Edits to a minibinder against UPF0215 protein DRP11_05315

The target is UPF0215 protein DRP11_05315.

Target sequence: MRPIKRVKNQIRIIGWDDGPFSKGSGEDVPVIGVVFRGGEFLDGVLRVDVKNDGMDATEKIAEAINRSRHKDQLRVIMLDGISYAGFNMVDIKLLSRETGLPVIPVTRKKVDFEKFRNALKKLPGFQKRWEAVENAGPLYHTSVQGKDIYFQTAGIERRTAERIIHISATRSSLPEPIRVAHLIASAVVRGESIGGA

Starting binder sequence: MTEIEKLIELVKIAMKNLKQYKKDVKEQKELFKKGEPLDPSVGVSGFESVEDFEQQEKDIQEVRNQLDRLLKRLES

Folding the sequences together gives this model.
Amino acid sequence: MRPIKRVKNQIRIIGWDDGPFSKGSGEDVPVIGVVFRGGEFLDGVLRVDVKNDGMDATEKIAEAINRSRHKDQLRVIMLDGISYAGFNMVDIKLLSRETGLPVIPVTRKKVDFEKFRNALKKLPGFQKRWEAVENAGPLYHTSVQGKDIYFQTAGIERRTAERIIHISATRSSLPEPIRVAHLIASAVVRGESIGGA
Amino acid sequence: MTEIEKLIELVKIAMKNLKQYKKDVKEQKELFKKGEPLDPSVGVSGFESVEDFEQQEKDIQEVRNQLDRLLKRLES
């Protein structure tokens, strides 16, 4: 993994988010990755499909990044939290190891870990899901445009991660790779549900 | 299908669906003005003002513009 010593305005970031989903048995949920130059230009879109409450999100995201034409240019992975398709948990230490890239989960809300732990206990594989939560480490805070943003890190120093968040938040308090991933993921799910697409 | 062709297809699907999504947000804005129940699947139930809907429409359109620029680059 190459350390990031200087954060350039057009640093290559891939941001990930899942779409809304209904709690149907066995349904796959689209998860969208978007490749940005900083917070300015969209260079690519990736899609994986992960199991609702499954255990395959880390592997599928890592595989998609490693196979993509963007791999050699990417410097950072951003995530909209670590919980995908319900409780299909992303292990950010494993994701960072498998891709060779630092990982920065970002959220607008402070996580209530006791409530989260109790929810995970209701599913098979609690220990592996909770291991992903523990591997995400402490929740750091920054303020972007007067709004609270919380983040975690794997493979990157806290201050460098904070700078990347601020550089990429060009149109709102949320980094553009996250905001755009969310909008595309929402659109993909809606199209599949409403139009029979 | 090549990786470039898969990307082009995904971008076209996203642009089409975002066009419909923007239209759906506009319809929910009109329901909001009337005080009518909103559709939870559109993801606007937490909106507190007409300006929130208009900002979402603008955000959706900007993403469509970015995708259009990407698509033109991929097809050239």

All structures and effects on binding described here are computed, and none has been tested experimentally.

1. The predicted effect of L70Y on binding is positive. In the binder's second helix, L70 lies against D43 and G44 of a target strand. Tyrosine keeps that footing and reaches on to V45, adding a hydrogen bond to its backbone. The longer reach and the new bond plausibly outweigh the loss of binder L10's contact with target V45 and of binder S41's backbone hydrogen bond to target R190. This mutant becomes the baseline.

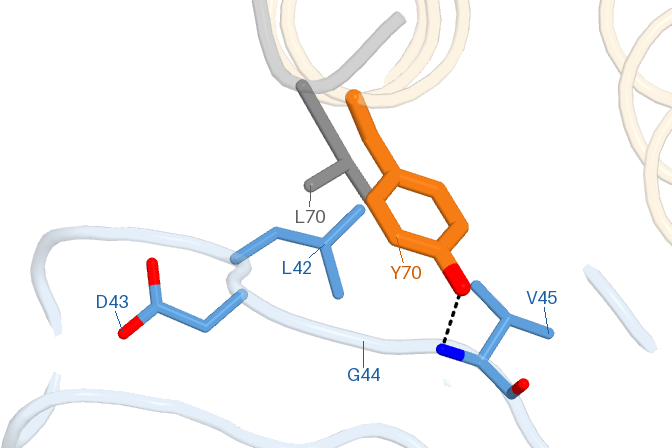
L70Y beside target L42, D43, G44 and V45, with the old side chain gray, the new one orange and target residues blue. The close-ups each come from a single predicted structure, whose polar contacts are dashed; a bond that most other predictions lack is treated as absent in the text.

2. Once V63I is made, the modeled interaction with the target is badly undermined. V63, also in the second helix, sits against V180 and L183 of a target helix, and isoleucine touches the same residues. The contacts do not explain the drop, though a snug site might have no room for an extra carbon. Valine stays.

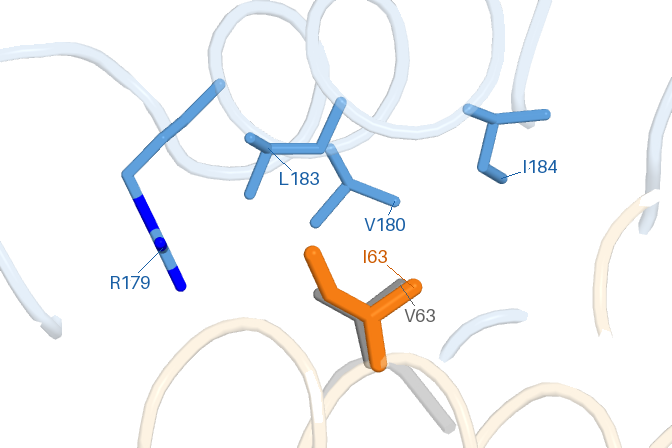
V63I with target R179, V180, L183 and I184.

3. Benchmarked against the baseline, the Y70V mutant ranks far lower for predicted binding. Valine touches target L42 and D43 but gives up G44, V45 and the backbone hydrogen bond, and binder L7 also loses contact with target V45. A short, branched side chain probably cannot cover this stretch of strand, so we keep Y70.

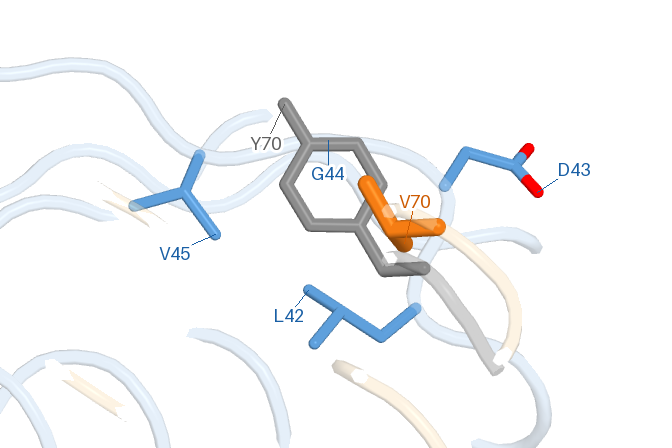
Y70V with target L42, D43, G44 and V45.

4. The R69I mutant's predicted affinity sinks below the baseline. The binder's R69, in the second helix, only grazes target F41, and isoleucine makes no lasting contact with the target. So small a change in contacts hardly accounts for the result. Arginine may contribute through its charge or by favoring the helix more than a beta-branched residue does, and it is retained.

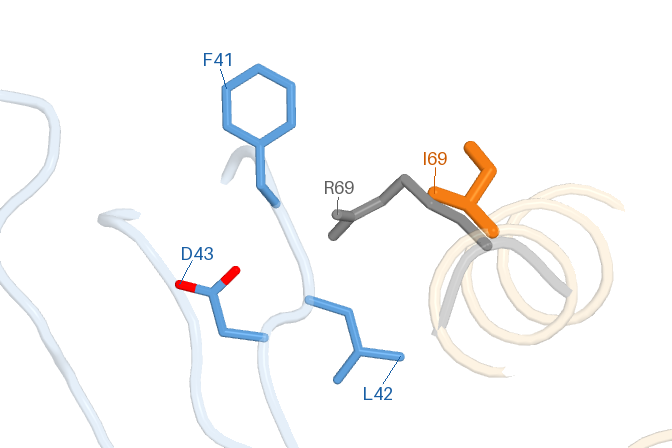
Binder edit R69I with target F41, L42 and D43.

5. The computed effect of V63L on binding is strongly negative. Leucine meets target V180 and L183 just as valine does, and binder R73 even gains a hydrogen bond to the backbone of target D43. Again the contacts offer no explanation. Since isoleucine and leucine differ in branching yet both fare badly, size is the likelier problem, and V63 remains.

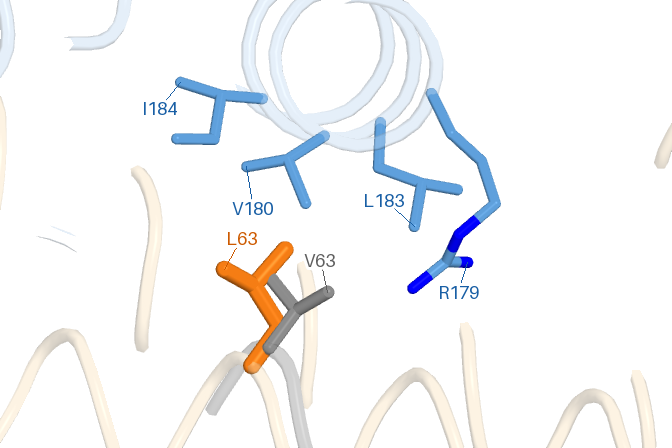
V63L with target R179, V180, L183 and I184.

6. With R69E in the binder, the predicted interaction is greatly weakened. Glutamate loses arginine's light touch on target F41, and binder R73, a helical turn away, loses its salt bridge to target D43. An acid here might repel D43 or draw R73 away from it, which would explain why reversing the charge costs more than removing it. The baseline is unchanged.

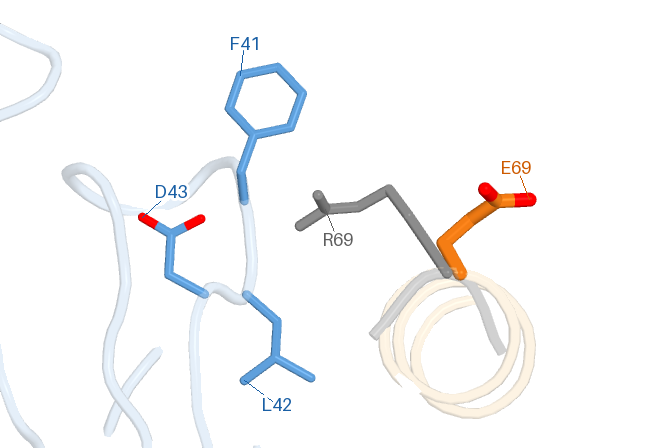
Binder edit R69E with target F41, L42 and D43.

7. Set against the baseline, the N17Q mutant ranks about equally for predicted binding. N17, in the first helix, rests on target A187 and hydrogen-bonds to its backbone. Glutamine gives up that bond but extends to R190 and G191, while binder Y21 picks up target L183. Broader contact seems to offset the lost bond and no more, so the edit is not carried forward.

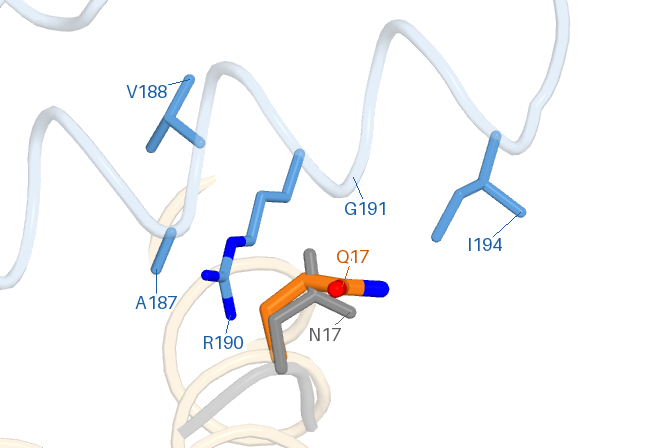
N17Q with target A187, V188, R190, G191 and I194.

8. The modeled affinity of the R69Y mutant falls below the baseline. Tyrosine finds no stable partner on the target, not even F41, which the binder's arginine brushes. Aliphatic, acidic and aromatic replacements have now all lost ground. That is consistent with a role for the positive charge, although the direct contacts cannot establish one. Arginine stays.

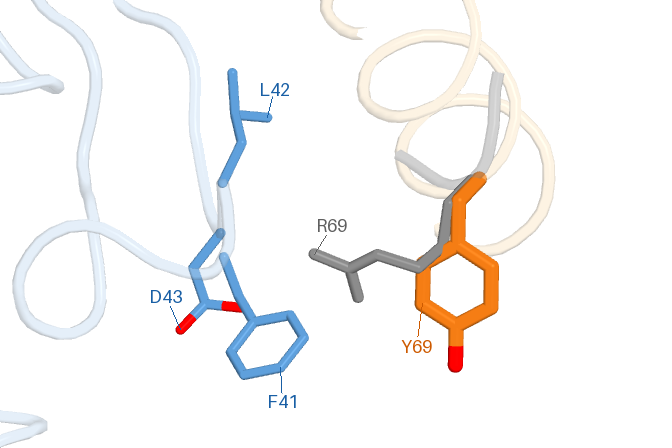
Binder edit R69Y with target F41, L42 and D43.

9. L7M has a negative predicted effect on binding. L7, early in the first helix, sits against target V45, whereas methionine only skims V45 and the target's own R69. Binder Q66 and Y70 also lose their hydrogen bonds to the backbone of target E40 and V45, respectively. New contacts from binder L10 to target V45, and from binder Y21 to target S186 and A187, apparently do not make up for the looser hold on the strand. We discard the edit.

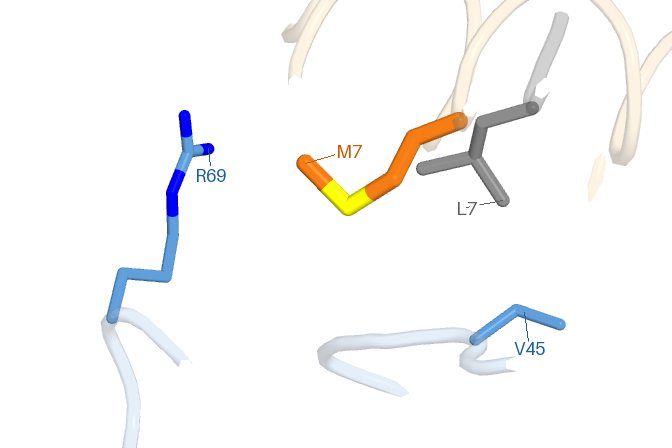
L7M with target V45 and R69.

10. Once L7E is made, the computed interaction is strengthened. Glutamate still lies against target V45, but it also hydrogen-bonds to that residue's backbone and forms a salt bridge with target R69. Nearby, binder I4 comes to rest on target R69, and binder L10 on target V45 and L46. Binder Y70 lets go of V45, and binder D59 no longer packs against target R179. The gain probably comes from satisfying a backbone group and a positive charge that leucine cannot pair with. This mutant is the new baseline.

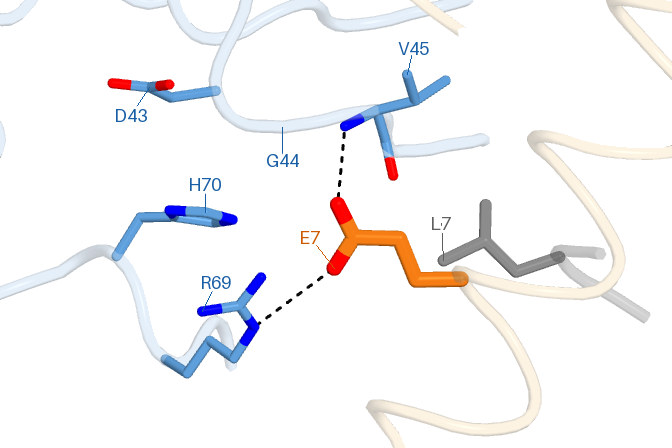
L7E with target D43, G44, V45, R69 and H70.

11. Compared with this baseline, the Y70L mutant ranks about the same for predicted binding. Y70 now covers target L42, D43 and G44 and hydrogen-bonds to the D43 backbone and to target R69. Leucine covers the same stretch without the bonds. Tyrosine's earlier advantage may have come from engaging the V45 backbone, a job E7 has taken over, so the value of a residue can depend on the rest of the design. We keep Y70.

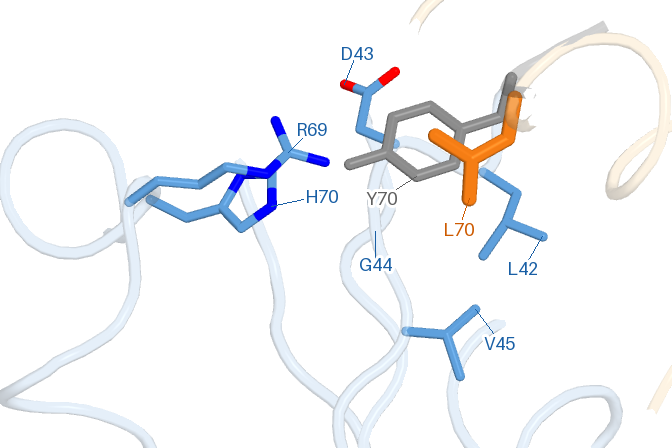
Y70L with target L42, D43, G44, V45, R69 and H70.

12. The E7W mutant's expected affinity drops far below the baseline. Tryptophan makes only glancing contact with target V45 and L46, and both the backbone hydrogen bond and the salt bridge disappear. Target R69 also loses its contact with binder I4 and its hydrogen bond with binder Y70. The bulky, uncharged ring appears to undo the network around that arginine, and E7 is retained.

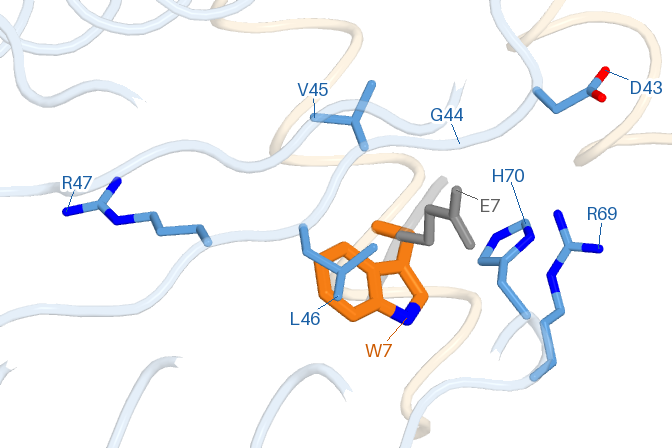
E7W with target D43, G44, V45, L46, R47, R69 and H70.

13. The effect of N17L on binding is predicted to be positive. In this baseline N17 merely rests on target A187, without its earlier hydrogen bond. Leucine spreads over A187, V188 and G191, a nonpolar patch that probably suits it better than the amide of asparagine or glutamine. The binder's loop also changes its hold on target R190: D39 gains a salt bridge and V42 a contact, while S41 loses its backbone hydrogen bond. Binder Q66 loses its bonds to the backbone of target E40 and L42. This mutant becomes the baseline.

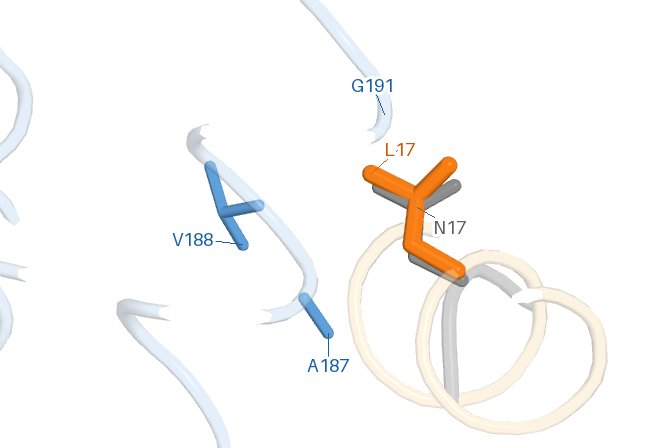
N17L with target A187, V188 and G191.

14. After D59K, the modeled interaction is undermined. D59, in the second helix, forms a salt bridge with target R179, while lysine only brushes R179 and L183. Replacing an attractive pair with two positive charges is the likely cost. Binder V42 also loses target R190, and binder Q66's regained contact and backbone hydrogen bond with target L42 do not seem to compensate. Aspartate stays.

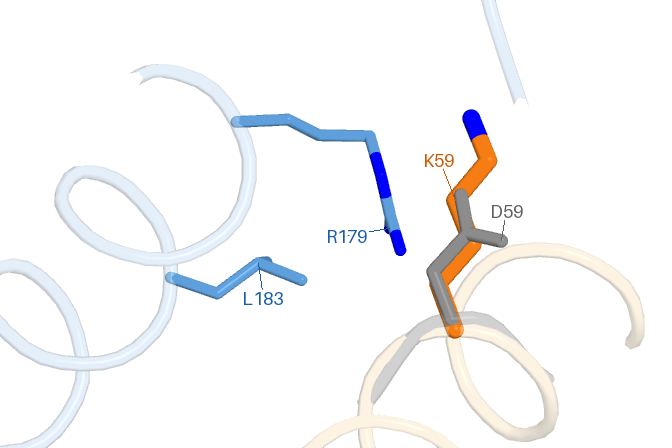
D59K with target R179 and L183.

15. Benchmarked against the baseline, the E62D mutant ranks roughly level for predicted binding. E62, in the second helix, forms salt bridges with target R171 and R179 while sitting near the similarly charged E176. Aspartate preserves that arrangement but no longer packs against R171. Elsewhere, binder Q66 gains a hydrogen bond to target E176, and binder R69 comes close to the positive charge of target R171. Charge seems to matter more than length here, and the baseline keeps E62.

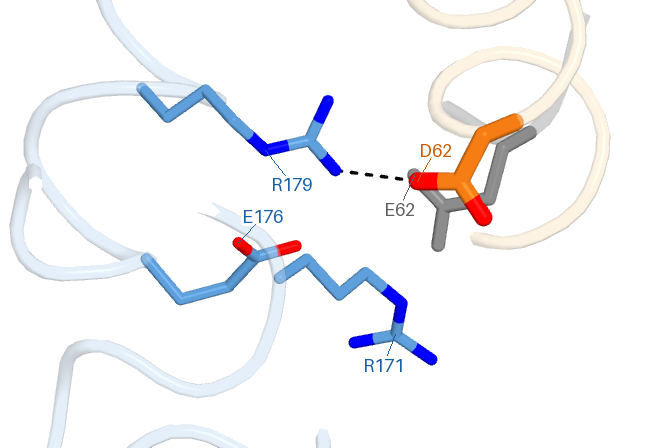
E62D with target R171, E176 and R179.

The best design is the mutant from trial 13, which carries L7E, N17L and L70Y. It is predicted to bind far better than the starting design, and its interface is modeled with confidence.

Final binder sequence: MTEIEKEIELVKIAMKLLKQYKKDVKEQKELFKKGEPLDPSVGVSGFESVEDFEQQEKDIQEVRNQLDRYLKRLES

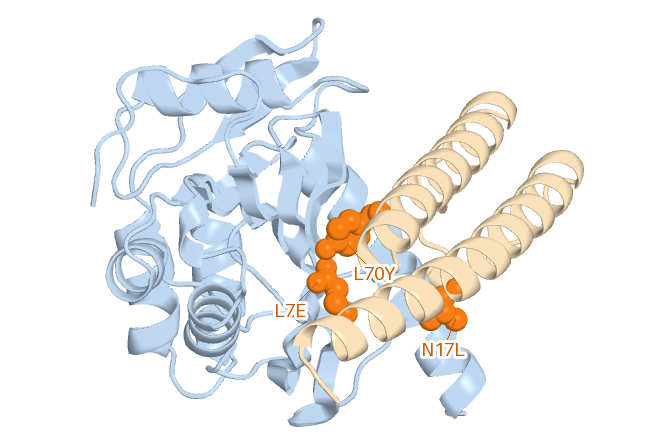
The final complex, with the target pale blue, the binder pale orange and side chains that differ from the start as orange spheres.

The predictions favor a binder that covers both the target strand from L42 to R47 and the helix from R179 to G191. On the strand, they favor glutamate at binder position 7, where it can pair with the V45 backbone and target R69; methionine and especially tryptophan do poorly. Position 70 appears to need enough reach to cover target D43 and G44. Tyrosine serves, leucine matches it once E7 is present, and valine fares badly in the one setting tried.

Against the target helix, the models prefer leucine at binder position 17 for the A187, V188 and G191 patch, and valine at 63, where even slightly larger side chains are costly. They also favor acids facing the target's arginines: aspartate rather than lysine at 59 for R179, and either acid at 62 for R171 and R179. Binder D24 and D39 pair with target R190, and binder R73 with target D43, although no edit tests those positions. The binder's R69 is best kept despite its slight contact, and an acid there is the replacement most to avoid.